Side-chain swaps in a nanobody against a VapC toxin

The target was a type II toxin-antitoxin system VapC family toxin from Eubacterium.

Target sequence: MTILFDANAVLRFILNDNEEMANEVEEILQKETVSLSIEVLAEIVYVLEKVYSVSREDISEGLLYFIKNENIQLTVPDIAETALSTFATKKLDFVDCVLFAYHSNLHYEVFTFDKKLQRLLKNV

Starting nanobody, numbered sequentially along its chain: QVQLVESGGGLVQAGGSLRLSCTASGYRTIRVDMAWYRQAPGKERELVAAIDYDGSTDYADSVKGRFTISRDNTKNTVSLQMDSLKPEDTAVYYCNAEEYSYVGPNSKDFWGQGTQVTVSS

Structure prediction before any mutation:
Amino acid sequence: MTILFDANAVLRFILNDNEEMANEVEEILQKETVSLSIEVLAEIVYVLEKVYSVSREDISEGLLYFIKNENIQLTVPDIAETALSTFATKKLDFVDCVLFAYHSNLHYEVFTFDKKLQRLLKNV
Amino acid sequence: QVQLVESGGGLVQAGGSLRLSCTASGYRTIRVDMAWYRQAPGKERELVAAIDYDGSTDYADSVKGRFTISRDNTKNTVSLQMDSLKPEDTAVYYCNAEEYSYVGPNSKDFWGQGTQVTVSS
Repeated sequence: MTILFDANAVLRFILNDNEEMANEVEEILQKETVSLSIEVLAEIVYVLEKVYSVSREDISEGLLYFIKNENIQLTVPDIAETALSTFATKKLDFVDCVLFAYHSNLHYEVFTFDKKLQRLLKNV
Repeated sequence: QVQLVESGGGLVQAGGSLRLSCTASGYRTIRVDMAWYRQAPGKERELVAAIDYDGSTDYADSVKGRFTISRDNTKNTVSLQMDSLKPEDTAVYYCNAEEYSYVGPNSKDFWGQGTQVTVSS
């Protein structure tokens, strides 16, 4: 059976700030394949940065380790990995890092008015 | 459900060696710091040696040069090699693990049941 996690479920588990909720999430991860959408990942990144004031580097490192769990399925795992790595080092919103990842990995042409993103796309 | 299982304690004569082992299971993250503590009768529990998840080590002054902490992440095992043992090293030795969350500052401590080390004259 495949289960979709929402952002709060993942946040409770990766922050480990509520023992009961984290245990419930862990039990599902041990028994089931869990799907994580890029939209939910983006919400997680936003909340970690803007609400919890976690650094971009720590967000990237923690989430990259988290998604290595074999029971977690991303529809676009290579995109997620590249976007998280880009987020750690570039001053771009995470969604823009996802756009960059599509360009870099899958050769999409990206149309944007953002000059920072334009510059990054040009150097690929 | 983190579980820590210690082994390797026992009776040894002064100048001898022992190797303590602690096998850990049930971690959620790879961010786990491990340590050995000891407690002699009538004394407070004290740090003996620590090793963090990236391999950095720290030792109590009383054991530097005689004890070596090491870890094998493939077996989730931490070991304490104790050489040149002295009667003053007699204590119950406890394995400790501190597991950090994937993100943020939260952590949890876990303790083994302890293993007796007795060093006779």

All structures and binding changes were computed predictions, with nothing measured in the lab.

The first step was I30D in the binder's CDR1, a swap that likely made it a looser binder than the starting design, according to the prediction. An aliphatic side chain became a short acid, but neither version had a reliable placement on the target, so no contact could explain the result. The starting design remained the parent sequence, the one on which new swaps were made.

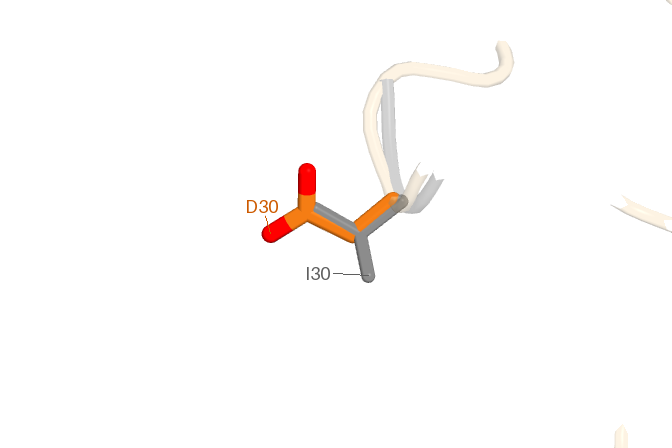
I30D, with the old binder laid onto the new pose, the old side chain gray and the new one orange; target residues, blue in close-ups, were too distant to draw here. Here and below, any dashes link polar atoms that lie close in one sampled model; the text follows the consensus of the predictions, so the two can differ.

As long as Y102Q in CDR3 was included, the binder was expected to underperform the parent sequence. An aromatic ring gave way to a polar amide. With the docking uncertain before and after, the cause stayed open, and the swap was dropped.

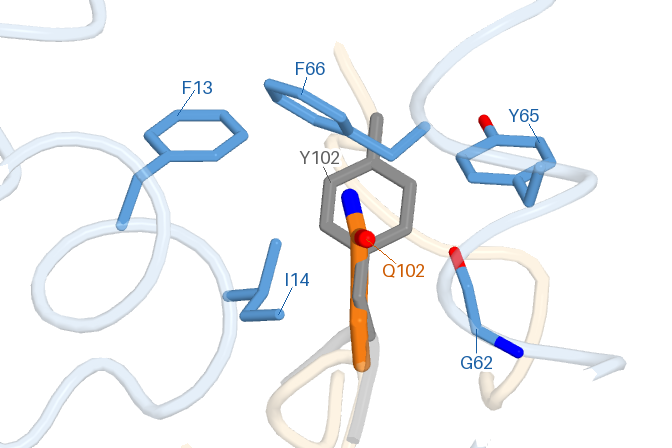
Y102Q beside target residues F13, I14, G62, Y65 and F66.

With Y53Q in CDR2 and Y102Q together, the modelled association with the target seemed to deteriorate. There was again no trustworthy pose to interpret, and both tyrosines were retained.

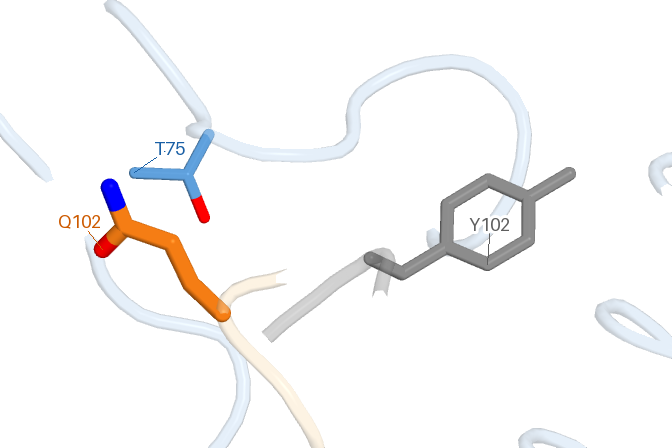
Y102Q near target T75, with the old binder laid onto the new pose.

With I30G in CDR1 and E98L in CDR3 in place, the binder appeared to match the parent sequence in predicted binding. One swap removed a side chain and the other a charge, yet the placement remained unresolved. Both may have been harmless, or their effects may have cancelled. Neither was kept.

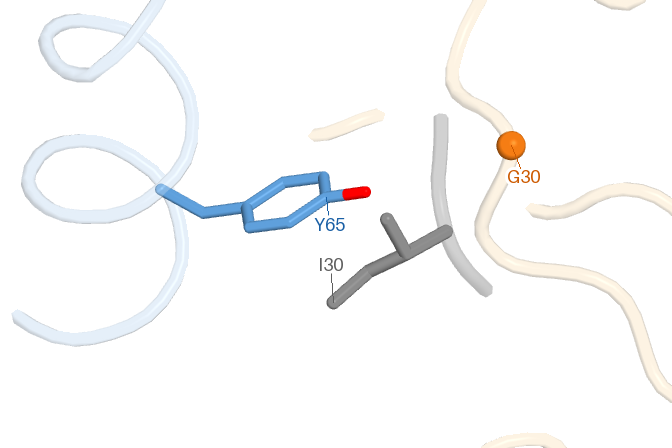
I30G beside target Y65.

The next swap, D54R in CDR2, was predicted to be affinity-enhancing. The binder now took up a well-defined pose, in which its R54 formed a salt bridge with E61 on a target helix. An aspartate there would have faced a like charge, so the reversal plausibly turned repulsion into attraction. D54R entered the parent sequence.

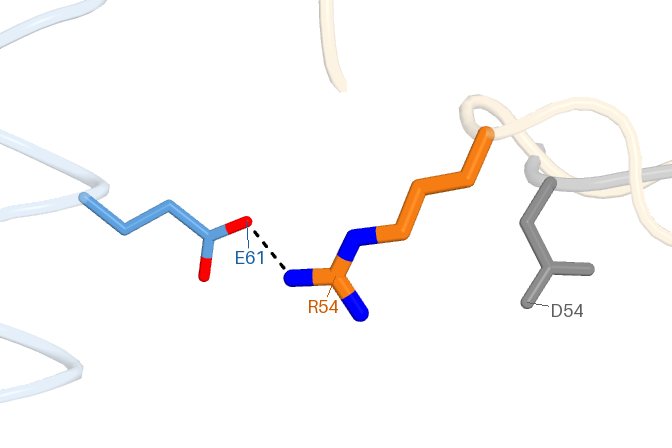
D54R beside target E61.

Y102E in CDR3 likely made the nanobody a far looser binder than the new parent sequence, as modelled. The binder's Y102 had nestled against target F13, I14, Y65 and F66, with a hydrogen bond between its backbone and that of I14. After the swap, no dependable pose remained. Burying a carboxylate among nonpolar side chains costs it its surrounding water, which probably made glutamate a poor fit for this patch. The swap was discarded.

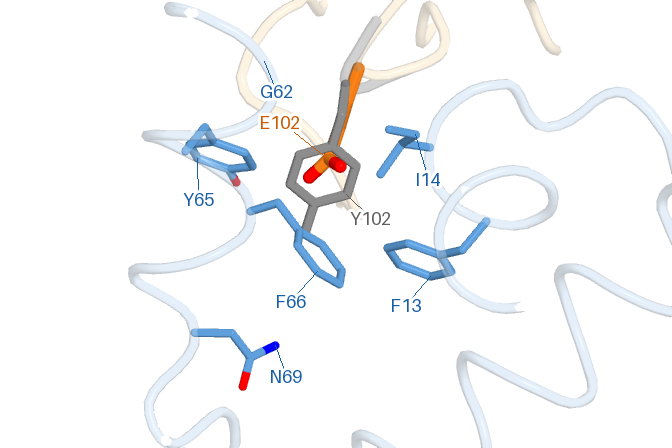
Y102E among target F13, I14, G62, Y65, F66 and N69.

As long as it carried Y102D, the binder was expected to fall far short of the parent sequence. The defined pose again vanished. Aspartate brought the same charge as glutamate with less reach, and since neutral glutamine had also fared poorly in the starting design, the missing ring was probably part of the problem. Y102 stayed.

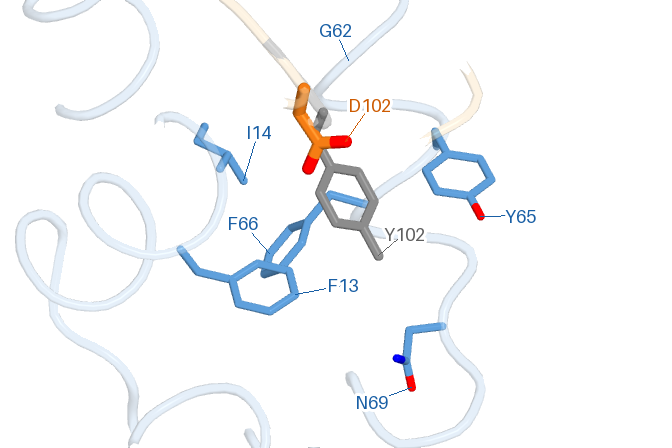
Y102D among target F13, I14, G62, Y65, F66 and N69.

With K108R in CDR3, the computed association seemed to improve. The lysine had formed a salt bridge with target E19, whereas the arginine, still positive but with a broader tip, only grazed N16 in a target loop. These contacts did not account for the gain. K108R was carried forward alongside D54R.

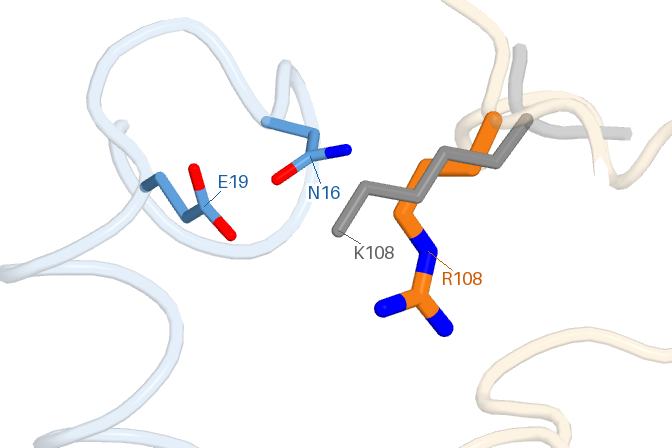
K108R beside target N16 and E19.

With I30Y in CDR1 and D58N in CDR2 in place, the binder was predicted to outbind the parent sequence. Its I30 had rested against target Y65 alone, while Y30 lay across E61, G62 and Y65. Glycine leaves an open spot on a helix surface, which a flat ring can cover well. Binder position 58 had no lasting target contact in either form, and elsewhere the binder's R28 and R108 gained salt bridges with target E19. The tyrosine offered the more visible explanation, but this step did not separate the two swaps. Both were kept.

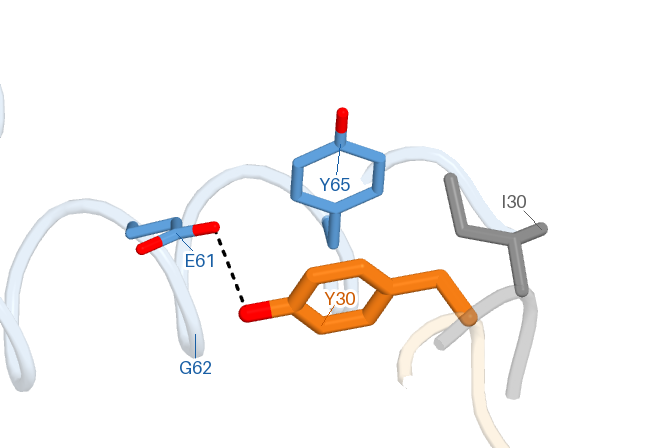
I30Y beside target E61, G62 and Y65.

Y30S likely made the nanobody a much looser binder than the parent sequence, by prediction. The ring's packing across target E61, G62 and Y65 was reduced to a backbone hydrogen bond to Y65, and the binder's Y53 lost its hydrogen bond to target E61. Serine kept a hydroxyl group, so the result suggested that the size and flat face of tyrosine were what mattered. The swap was rejected.

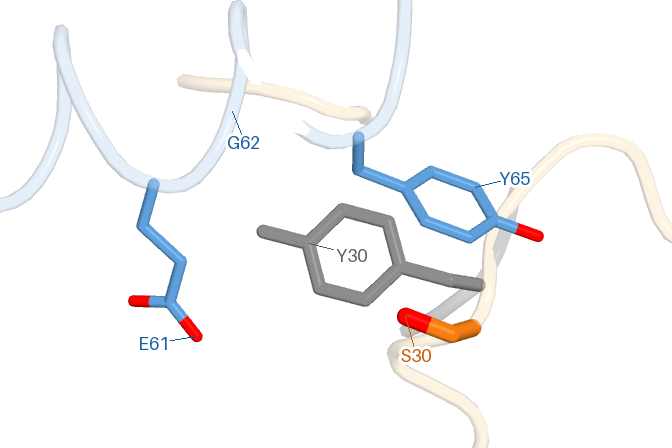
Y30S beside target E61, G62 and Y65.

The CDR3 pair E98R and Y100W was predicted to be affinity-reducing. Neither position held a steady contact with the target before or after, but other residues changed partners. The binder's R28 gave up hydrogen bonds to target N16 and N23 and its salt bridge with E19, and gained a salt bridge with target E70. The binder's Y102 also picked up packing and a hydrogen bond with E70. The harm may have come indirectly through this rearrangement, and could not be assigned to either swap. The parent sequence was unchanged.

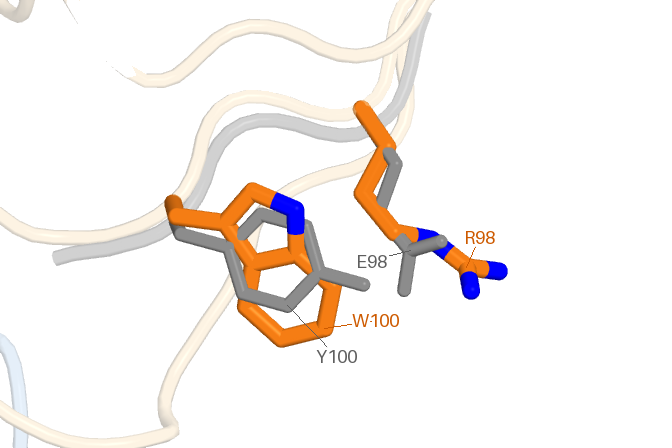
E98R and Y100W, with no target residue near enough to draw.

As long as Y30G was included, the binder was expected to underperform the parent sequence by a wide margin. Where tyrosine had covered target E61, G62 and Y65, glycine only brushed Y65. The binder's Y102 lost its packing against target G62, and its V103 shifted from target I14 and L15 to V54. New contacts from the binder's R31, a salt bridge with target E61 and packing against Y65, apparently did not compensate. Glycine had been tolerated here alongside E98L, but that design had no ring at position 30 and no settled pose to lose. Y30 stayed.

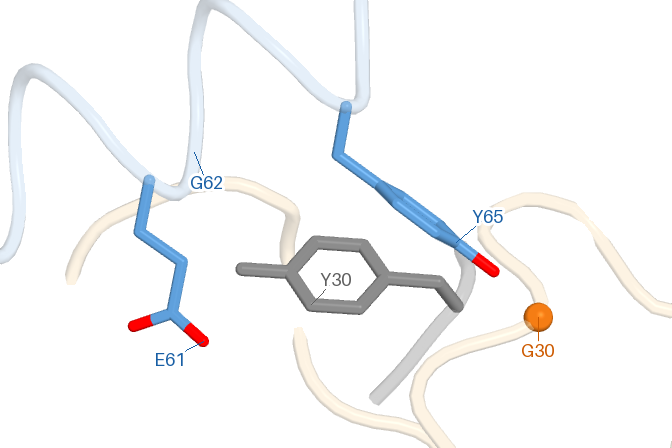
Y30G beside target E61, G62 and Y65.

With R28Y in CDR1, the modelled association seemed to deteriorate. The arginine had lain against target F13 and E26, hydrogen-bonded to N16 and N23, and formed salt bridges with E19 and E26. Tyrosine kept only the F13 contact. In addition, the binder's N106 came away from target N16, and its R108 lost the salt bridge with E19. A neutral ring presumably could not replace a positive group able to donate hydrogen bonds in several directions, and R28 was retained.

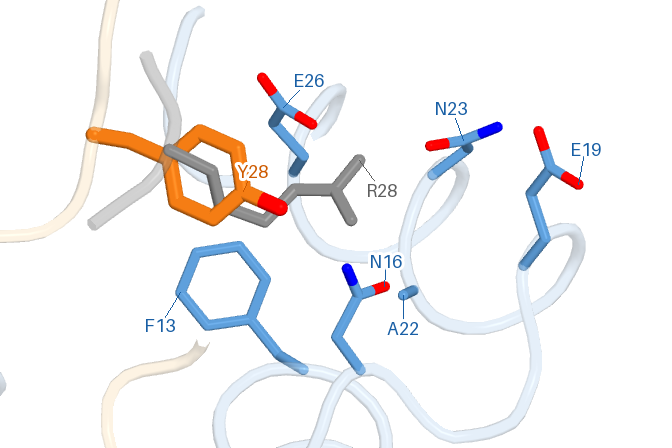
R28Y among target F13, N16, E19, A22, N23 and E26.

With T29S in CDR1 and Y100W and P105I in CDR3 in place, the binder appeared to outbind the parent sequence in the prediction. Its P105 had made no stable target contact, whereas I105 settled against target L15 and Y52, natural partners for a branched nonpolar side chain. Positions 29 and 100 still had no regular partner on the target. The binder's R31 gained salt bridges with target D58 and E61. Its V103 gained packing against target V54 while losing L15 and a backbone hydrogen bond with I14, and its R28 stopped packing against target E26. The isoleucine was a plausible contributor, but none of these swaps was tested alone. All three were kept.

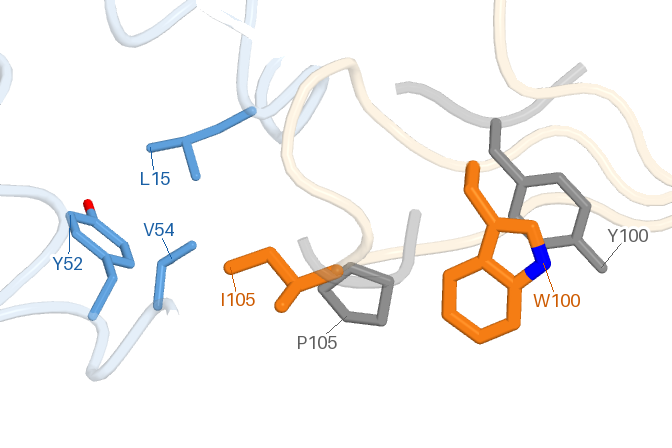
P105I and Y100W, shown with target L15, Y52 and V54.

The combination of Y30S in CDR1 with V103F and S107A in CDR3 was predicted to be strongly affinity-reducing. In the parent sequence, Y30 had covered target E61, G62 and Y65 and hydrogen-bonded to E61, V103 had leaned on target L48 and V54, and S107 had no persistent contact. Afterwards the binder could not be placed reliably. Y30S had already been very costly alone and may have sufficed here. The larger phenylalanine might also have crowded its site, but this step could not show that. All three were dropped.

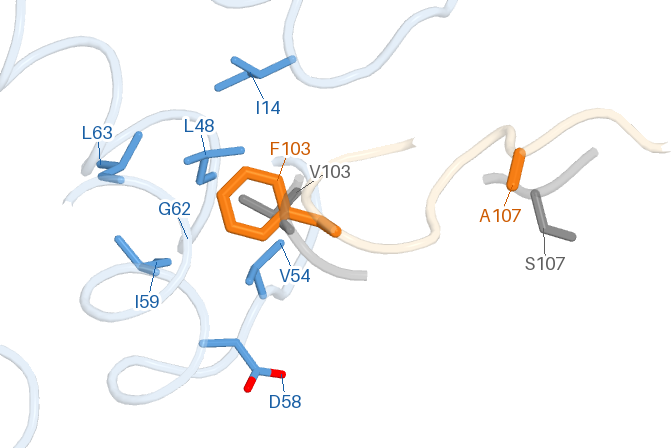
V103F and S107A, shown with target I14, L48, V54, D58, I59, G62 and L63.

The best design overall carried T29S, I30Y, D54R, D58N, Y100W, P105I and K108R. It was predicted to bind far better than the starting nanobody, through a confidently modelled interface.

Final sequence: QVQLVESGGGLVQAGGSLRLSCTASGYRSYRVDMAWYRQAPGKERELVAAIDYRGSTNYADSVKGRFTISRDNTKNTVSLQMDSLKPEDTAVYYCNAEEWSYVGINSRDFWGQGTQVTVSS

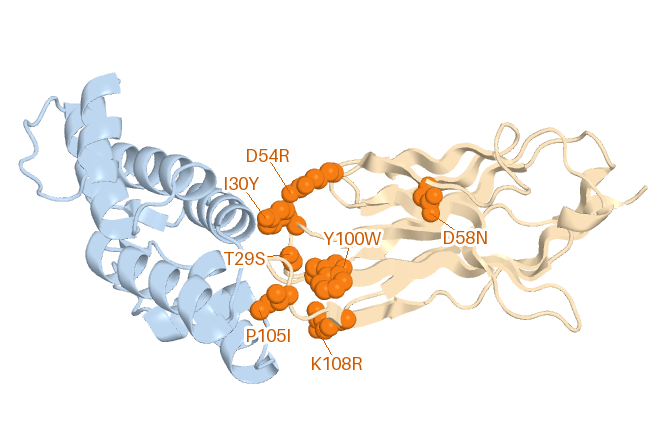
The final complex, with the target pale blue, the binder pale orange and the side chains that differ from the start as orange spheres.

Taken together, the predictions favored a binder with aromatic residues on the target's nonpolar helical surface. The binder's Y102 sat against target F13, I14, G62, Y65 and F66, and its Y30 covered E61, G62 and Y65. Aliphatic CDR3 residues extended this packing, with V103 on target L48 and V54 and I105 on target L15 and Y52, although neither position was varied alone. The binder's S101 also touched target L15, and its N106 hydrogen-bonded to that residue's backbone.

Around this core, the predictions favored positive charges and hydrogen-bond donors facing two acidic areas of the target. At one, the binder's R28 paired with E19 and E26 and bonded to N16 and N23, while its R108 also reached E19. At the other, the binder's R31, Y53 and R54 converged on target E61, with R31 also engaging target D58. The choices to avoid were an acid or glutamine at binder position 102, a small or acidic residue at 30, aspartate at 54, and tyrosine in place of arginine at 28.